Engineer: The target is a bacterial AMMECR1 domain-containing protein, possibly just one domain of it: MLAPAEPFPVSSEEDALARLRPGVDGLILSYGRRRATFLPQVWESLADPRQFLAQLKLKAGLAADFWHPELTLARYGARKWKETSTTR

The starting binder is a nanobody, numbered sequentially along its chain: QVQLQESGGGLVQAGGSLRLSCAGSGRTFSSFILAWFRQAPGKEREFVSSISGKNGYTVYRDSVKGRFTIARDNAANAVYLQMNSLKPEDTAVYYCAAVTLYSPKTYWGQGTQVTVSS

Here is the predicted structure of the unmutated complex.
């Protein structure tokens, strides 16, 4: 069961690629009314963050090389059980 | 220079099938993400399907899942879209796209018309 998505503020596409966690993060991409989601299981098939993000942009109807300051990301993974087990 | 050329569009009755092809030239696309998009009159271009270069992972727009199948043939330097159980809402110009990843750039074809009559 996945926790609700939380904002994932990034300064650039390169920043997003560096901070994504393969095998962990589900990702929601939004730009205007364009929106697409990959669940964490997708990493099993798209382990490279560049490919993961490019395919997500395509699914949202964007060119794979698209980036804009108004593009927003949110990420989700395991439920907040990590908050009780990892914050300490 | 990379070029993509779609073919296989046409007029088909609802419930029918059509197979689109996209041939690449100028370089081998075996490592590229290959994709299909479509644009109906008066609407924005929308994603239909994509297939990864390395392991063939496929992604579909929800409204075409189970009806459309993307496949690549690296020996032919081509990607295909098998479209079954076609509906009038599938009427659009269909575009092939190819993406390189480590200097990301999207190459687009010129499009092929698909018209589904009721």
């Amino acid at each position: 069961m996945l926790a609700p998505a939380e904002p994932f503020p990034v300064s650039s596409e390169e920043d997003a690629l560096a901070r994504l966690r393969p095998g962990v993060d589900g990702l929601i991409l939004s730009y205007g009314r364009r929106r697409a989601t990959f669940l964490p299981q997708v990493w099993e098939s798209l382990a490279d963050p560049r490919q993961f993000l490019a395919q997500l942009k395509l699914k949202a109807g964007l060119a794979a090389d698209f980036w804009h300051p108004e593009l927003t990301l949110a990420r989700y993974g395991a439920r907040k059980w990590k908050e009780t087990s990892t914050t300490r | 220079q990379v070029q993509l050329q779609e073919s296989g569009g046409g007029l088909v009755q609802a419930g029918g099938s059509l197979r689109l092809s996209c041939a690449g030239s100028g370089r081998t696309f075996s490592s590229f993400i290959l994709a299909w998009f479509r644009q109906a009159p008066g609407k924005e271009r929308e994603f239909v399907s994509s297939i990864s270069g390395k392991n063939g992972y496929t992604v579909y727009r929800d409204s075409v899942k189970g009806r459309f199948t993307i496949a690549r043939d690296n020996a032919a330097n081509a990607v295909y879209l098998q479209m079954n159980s076609l509906k009038p809402e599938d009427t659009a110009v269909y575009y092939c796209a190819a993406v390189t990843l480590y200097s990301p750039k999207t190459y687009w074809g010129q499009g092929t018309q698909v018209t589904v009559s009721s």

Where do they meet?

Analyst: All structures and binding changes here are computed from modelled interfaces, not measured. The site is largely helical, including target Val42, Ser45, Arg50, Gln51, Gln55, Leu58 and Lys59, with strand residues Arg34 and Phe38 and a loop carrying Ala64 and Asp65. All three binder CDRs take part. From the binder's framework, Phe37 and Phe47 rest on target Leu58, while Glu44 forms salt bridges with target Arg33 and Arg34.

Engineer: What do V99Q and P104K do in CDR3?

Analyst: Binder Val99 lies against target Leu58 and Ala64, and Pro104 against target Asp65. With both mutations, predicted affinity is lower. Gln99 hydrogen-bonds to the Ala64 backbone but leaves Leu58, and Lys104 only grazes Asp65. The polar side chains probably fail to repay the lost packing.

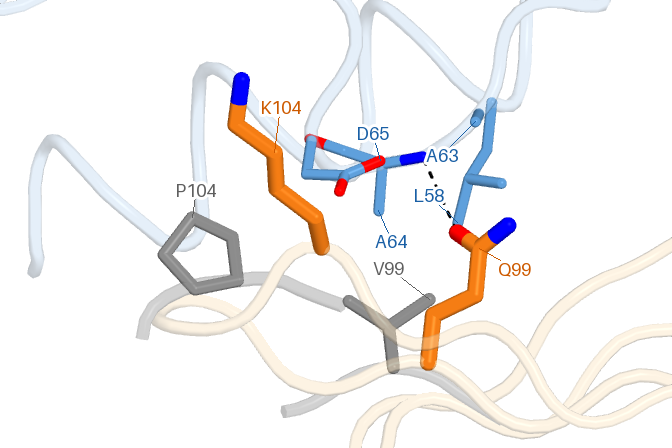
V99Q and P104K near target Leu58, Ala64 and Asp65, with old side chains gray, new ones orange and target residues blue. In every panel, a dashed line is a polar contact in that particular model; the description keeps to bonds found in a majority of the models.

Engineer: And Y57H with V59S, in CDR2?

Analyst: Binder Tyr57 covers target Val42, Ser45 and Leu46, while Val59 meets target Phe38 and Lys59. The modelled interaction gets weaker. No reliable pose emerges, but both replacements are smaller and more polar, which may suit this largely nonpolar patch poorly.

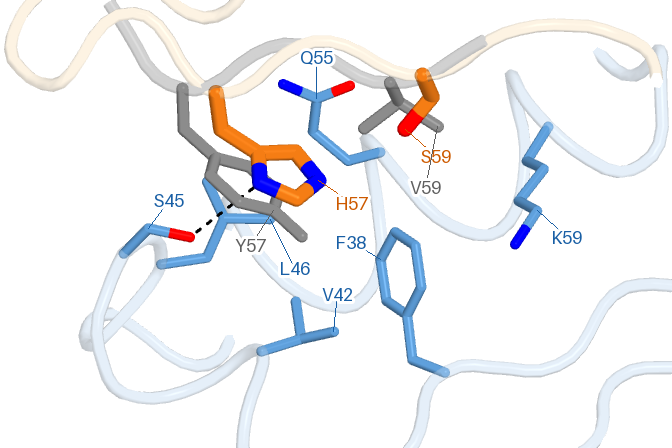
Y57H and V59S with target Phe38, Val42, Ser45, Leu46 and Lys59.

Engineer: How about I33Y and T106Y?

Analyst: Ile33, in the binder's CDR1, sits on target Gln55 and Leu58, and Thr106 in CDR3 hydrogen-bonds to the backbone of target Ala64. Computed binding goes down sharply, and the binder's placement becomes uncertain. Crowding by either large ring is a possible cause.

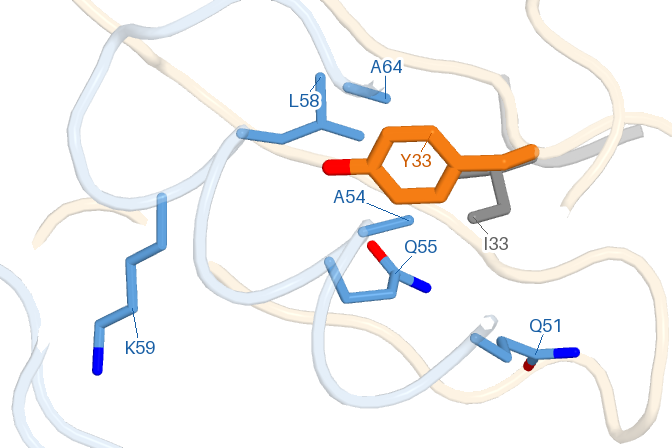
I33Y, overlaid on the baseline pose, with target Gln51, Ala54, Gln55 and Leu58.

Engineer: What happens with S50A and Y102L?

Analyst: Binder Ser50, in CDR2, hydrogen-bonds to target Gln55, and Tyr102 in CDR3 leans on target Arg50. Predicted affinity is about the same, so the baseline stays. Ala50 only brushes Gln55 and Leu58, and Leu102 has no lasting contact. Binder Leu101, however, now reaches target Arg50 and Ala54, which may offset the losses.

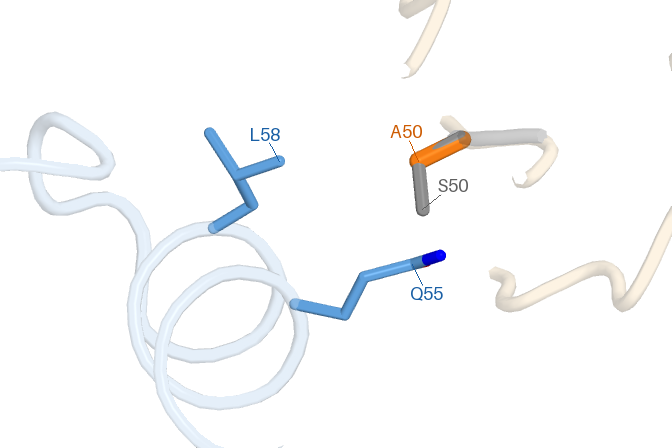
S50A beside target Gln55 and Leu58.

Engineer: What about N55Q and Y57T?

Analyst: In CDR2, binder Asn55 hydrogen-bonds to the backbone of target Ser45, next to Tyr57 on the Val42 and Leu46 patch. The variant is strongly disfavored by the calculation and has no dependable pose. Threonine likely covers too little of the patch, though the longer glutamine could also misplace the hydrogen bond.

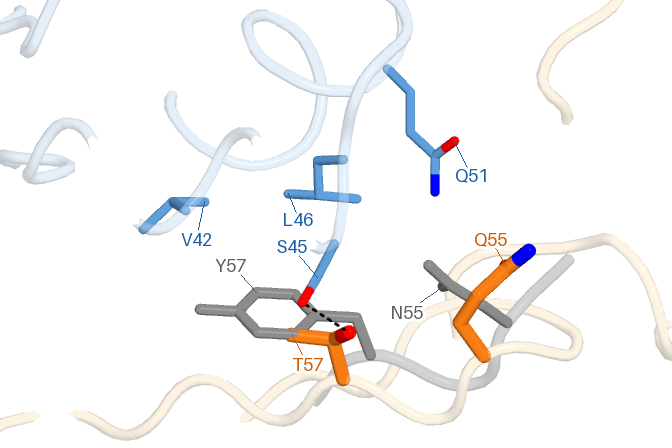
N55Q and Y57T with target Val42, Ser45, Leu46 and Gln51.

Engineer: Suppose the mutations are A35R and S52N.

Analyst: Binder Ala35, in CDR1, just reaches target Leu58, and Ser52 in CDR2 skims target Leu46, Gln51 and Gln55. This is expected to be a much weaker binder. The pose is unresolved, but light contact need not mean spare room, and either larger side chain might obstruct the fit.

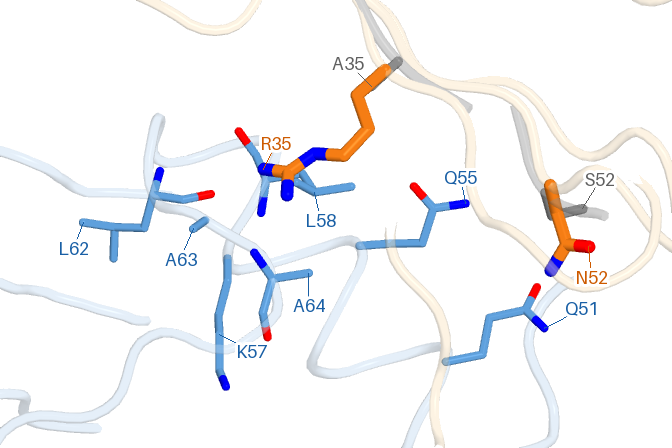
A35R and S52N, superimposed on the baseline pose, with target Gln51, Gln55, Leu58 and Ala64.

Engineer: And I33T together with V99I?

Analyst: Both binder residues touch target Leu58, with Ile33 also on Gln55 and Val99 on Ala64. Predicted affinity is far lower, with no trustworthy pose. Threonine removes nonpolar surface and isoleucine adds bulk, so either may upset the fit around Leu58.

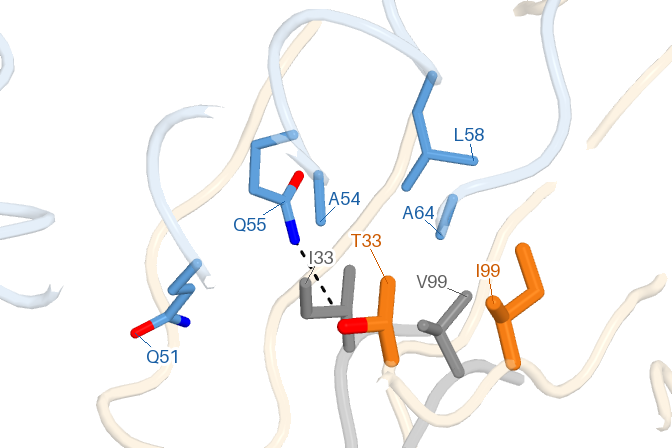
I33T and V99I around target Gln55, Leu58 and Ala64.

Engineer: Where do Y57R and T106V lead?

Analyst: They replace the binder's ring over target Val42 and Leu46, and its hydrogen-bonding threonine at target Ala64. The modelled interaction gets much weaker, and no clear pose forms. A flexible, charged arginine seems a poor cover for that patch, although valine's share is unknown.

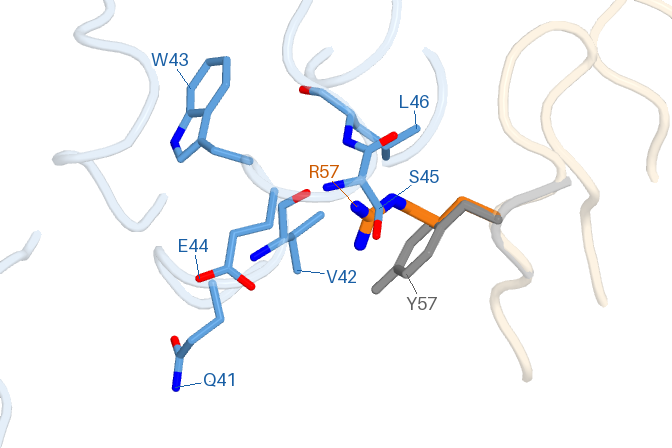
Y57R, placed on the baseline pose, with target Val42, Glu44, Ser45 and Leu46.

Engineer: What do you see for S52G and Y102S?

Analyst: Binder Ser52 lightly touches target Leu46, Gln51 and Gln55, and Tyr102 rests on target Arg50. Computed binding goes up, and this becomes the baseline. Gly52 just reaches Gln55, Ser102 makes no stable contact, and binder Leu101 gains target Arg50 and Ala54. That shift also appears in the variant with Y102L, without a predicted gain, so glycine may help by letting CDR2 settle, but neither mutation is isolated.

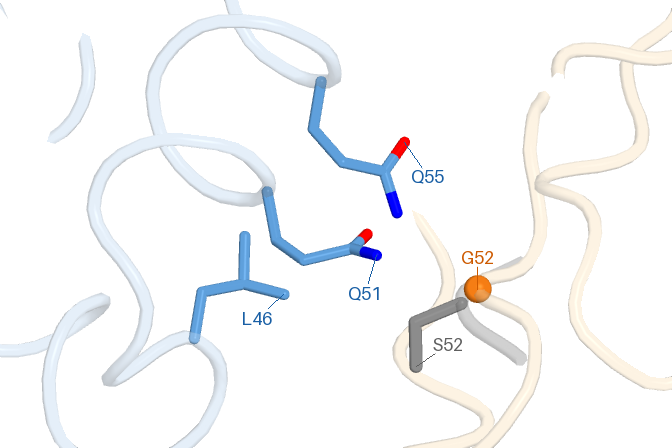
S52G near target Leu46, Gln51 and Gln55.

Engineer: From there, what about P104L and K105P?

Analyst: Both CDR3 residues only graze target Asp65 in this baseline. Predicted affinity falls steeply. Neither replacement holds a contact, and the backbone of binder Arg45 loses its hydrogen bond to target Arg34. Moving the proline along the loop may reshape CDR3 and shift the whole binder.

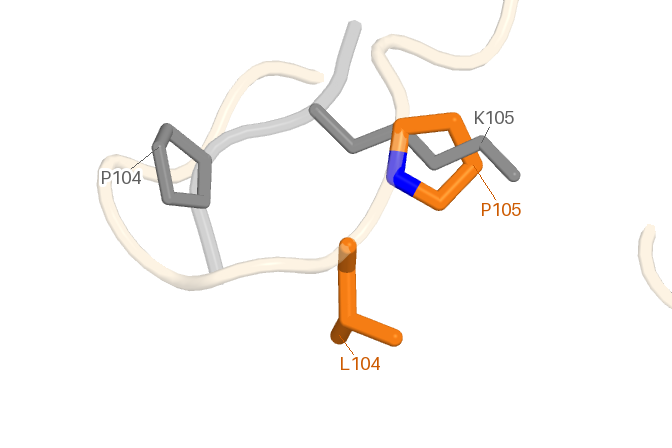
P104L and K105P, with the baseline binder laid onto the variant's pose and no target residue close enough to draw.

Engineer: How do S50R and L101R fare?

Analyst: Binder Ser50 hydrogen-bonds to target Gln55, and Leu101 nestles against target Arg50, Gln51 and Ala54. The calculation heavily disfavors the pair and leaves the pose in doubt. Arginine may be too long for position 50, and at 101 it could be repelled by target Arg50.

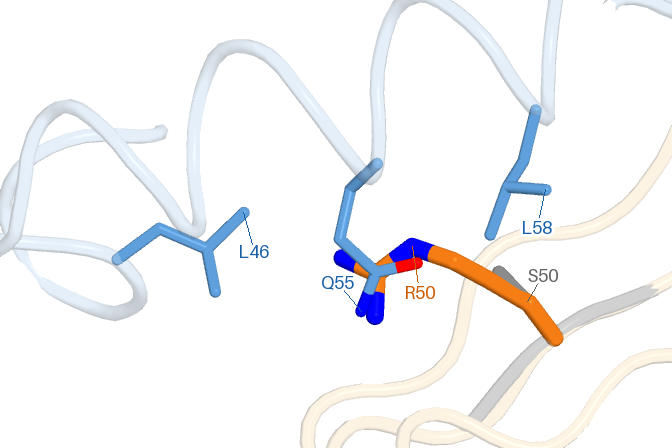
S50R, overlaid on the baseline pose, with target Leu46, Gln55 and Leu58.

Engineer: And Y57I with T106S?

Analyst: Binder Tyr57 still covers target Val42, Ser45 and Leu46, while Thr106 here hydrogen-bonds to target Asp65. Computed binding drops a long way, without a settled pose. Serine keeps the hydroxyl, so I suspect the branched isoleucine cannot stand in for a flat ring, despite being nonpolar.

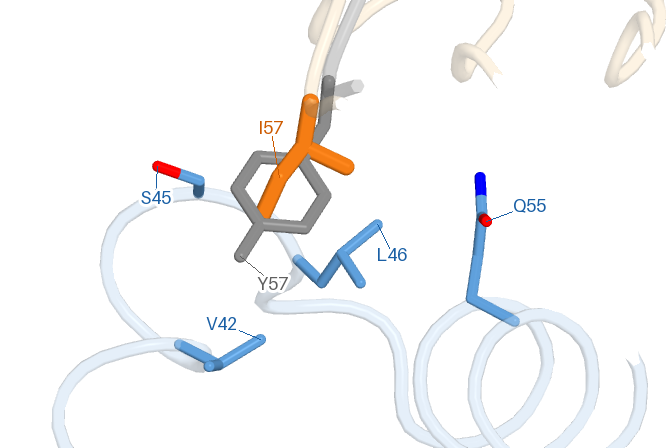
Y57I with target Val42, Ser45, Leu46 and Gln55.

Engineer: What comes of I33W and Y57D?

Analyst: Binder Ile33 rests on target Gln55, and Tyr57 on the Val42 and Leu46 patch. A far weaker binder is expected, and its position is unclear. Tryptophan may crowd the helix, while aspartate would put a charge against nonpolar side chains.

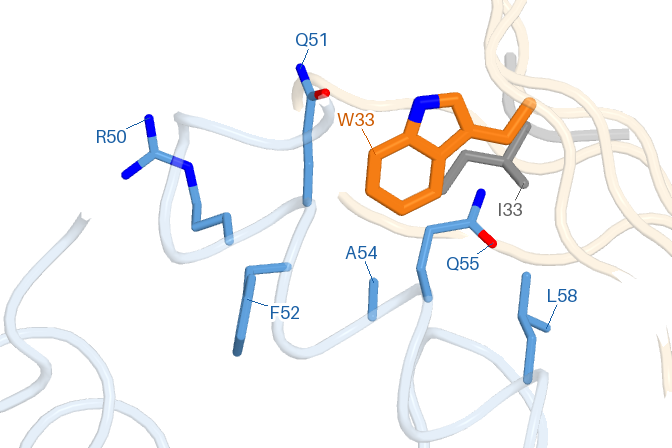
I33W with target Gln51, Ala54, Gln55 and Leu58.

Engineer: What about Y57F and P104L?

Analyst: Binder Tyr57 lies over the same patch, and Pro104 hardly reaches target Asp65. The modelled interaction gets stronger, making this the baseline. Phe57 keeps target Val42, Ser45 and Leu46, so the hydroxyl looks dispensable. Leu104 now packs against target Arg50, Ala54, Ala64 and Asp65, taking over Arg50 and Ala54 from binder Leu101. That broader packing may explain the gain, and it points to K105P as the likelier problem in the earlier pairing.

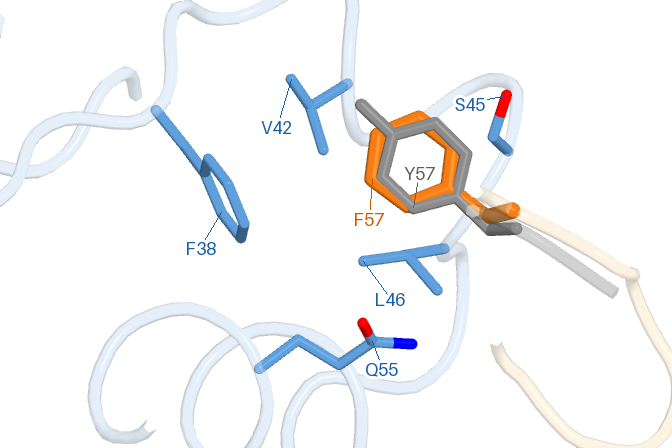
Y57F with target Phe38, Val42, Ser45 and Leu46.

Engineer: And G56D with T100P?

Analyst: Neither binder residue, in CDR2 and CDR3 respectively, has a steady target contact. Predicted affinity is higher, and both mutations join the baseline. The new residues also stay off the target, but their neighbors rearrange. The backbone of binder Gly53 hydrogen-bonds to target Gln51, and Lys54 packs on target Ser45 with a backbone-to-backbone hydrogen bond. Binder Ser50 and Asn55 lose their hydrogen bonds, and Leu104 leaves target Ala64. The effect is probably indirect, through loop shape.

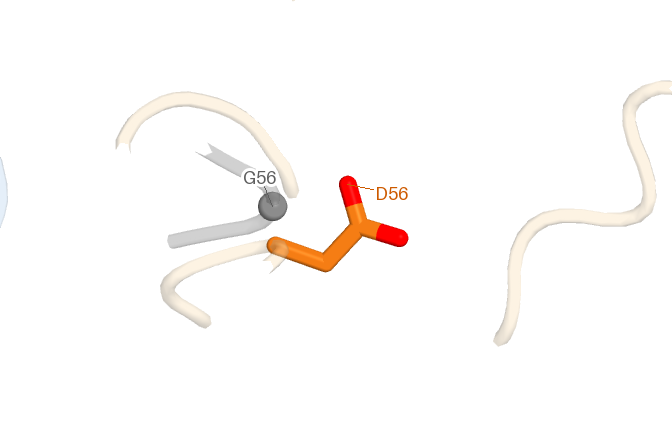
G56D, with no target residue near enough to be shown.

Engineer: What do S50Y and G52S do?

Analyst: Binder Ser50 now only brushes target Gln55, and Gly52 skims target Leu46, Gln51 and Gln55. Computed binding goes down. Both new residues hydrogen-bond to Gln55, and Tyr50 also packs on Leu58, as does binder Ile33. Yet binder Phe37 and Phe47 lose Leu58, and Gly53 loses Gln51. The added bulk appears to displace contacts worth more than those it brings.

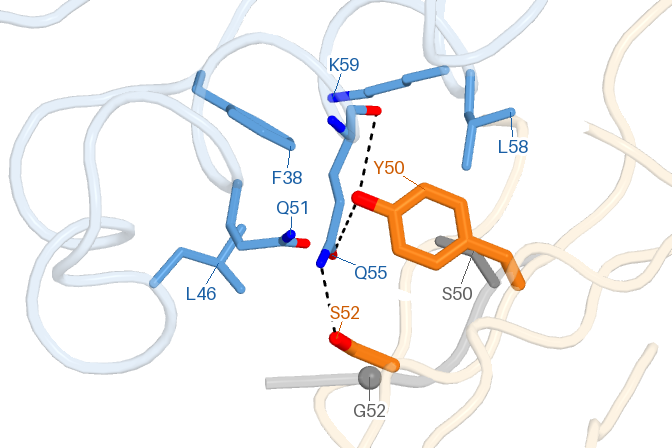
S50Y and G52S with target Leu46, Gln51, Gln55 and Leu58.

Engineer: How about L104W and T106V?

Analyst: Binder Leu104 sits on target Arg50 and Ala54, and Thr106 hydrogen-bonds to the target's Ala64 backbone. The modelled interaction is essentially unchanged, and the baseline stands. Trp104 keeps that packing and adds Gln51, while Val106 rests on Ala63 and Ala64. Binder Ser50 regains its bond to target Gln55, but Leu101 loses Arg50 and Gln51, so the trades seem to cancel. This tolerance of valine also casts suspicion on Y57R in its earlier pairing.

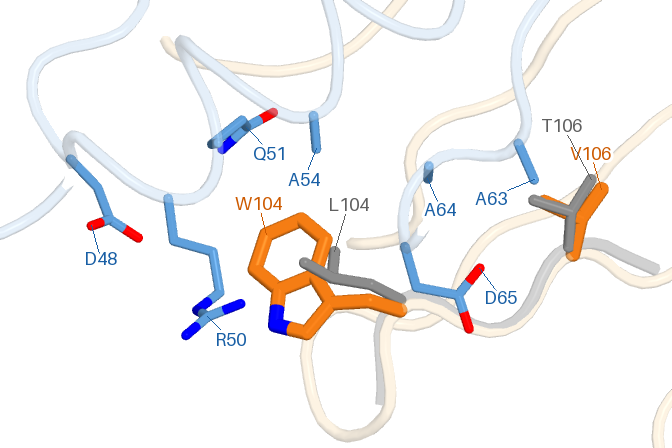
L104W and T106V with target Arg50, Gln51, Ala54, Ala63 and Ala64.

Engineer: And V59G with T106D?

Analyst: Binder Val59 packs against target Phe38 and Lys59, and Thr106 bonds to target Ala64. The variant is strongly disfavored by the calculation. Gly59 loses that packing, though binder Phe57 now reaches Phe38. Asp106 keeps the backbone hydrogen bond but sits close to the like-charged target Asp65. A cavity and charge repulsion could both contribute.

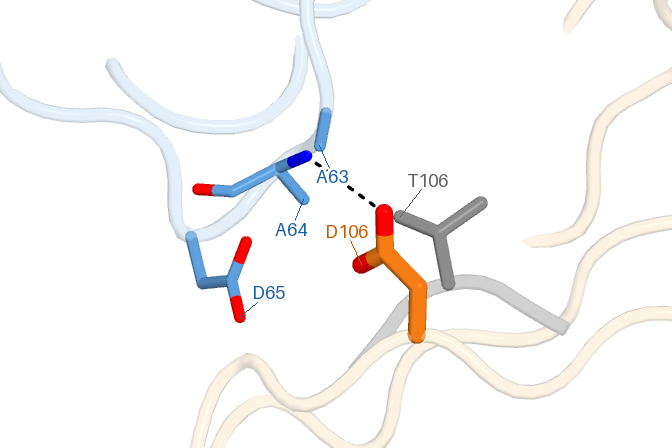
T106D beside target Ala63, Ala64 and Asp65.

Engineer: Which design comes out best overall?

Analyst: The one carrying S52G, G56D, Y57F, T100P, Y102S and P104L. It has a confidently modelled interface and is expected to bind far more strongly than the start. Its sequence is: QVQLQESGGGLVQAGGSLRLSCAGSGRTFSSFILAWFRQAPGKEREFVSSIGGKNDFTVYRDSVKGRFTIARDNAANAVYLQMNSLKPEDTAVYYCAAVPLSSLKTYWGQGTQVTVSS

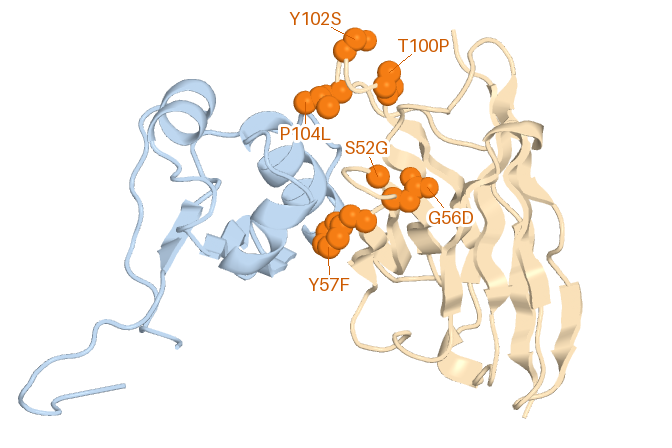
The whole final complex, with the target pale blue, the binder pale orange and side chains that differ from the start as orange spheres.

Engineer: So what does this target want from a binder?

Analyst: The predictions favor a nonpolar core, with binder Phe37 and Phe47 on target Leu58, an aromatic ring at 57 over target Val42 and Leu46, and Val59 against target Phe38. They favor keeping Ile33 on target Gln51 and Gln55 and Val99 on target Ala64, with leucine or tryptophan at 104 against target Arg50 and Ala54. Binder Glu44 retains its salt bridges to target Arg33 and Arg34, and the backbones of Gly53, Lys54 and Leu101 supply hydrogen bonds.

Small residues suit binder positions 50 and 52, threonine or valine suits 106, and 102 needs no ring. Asp56 and Pro100 are favored together, probably for shaping the loops. The calculation disfavors variants that replace Ile33, lose the six-membered ring at 57, shrink Val59, or put arginine at 35 or 101, proline at 105 or aspartate at 106. Because the mutations come in pairs, each single-position preference remains an inference.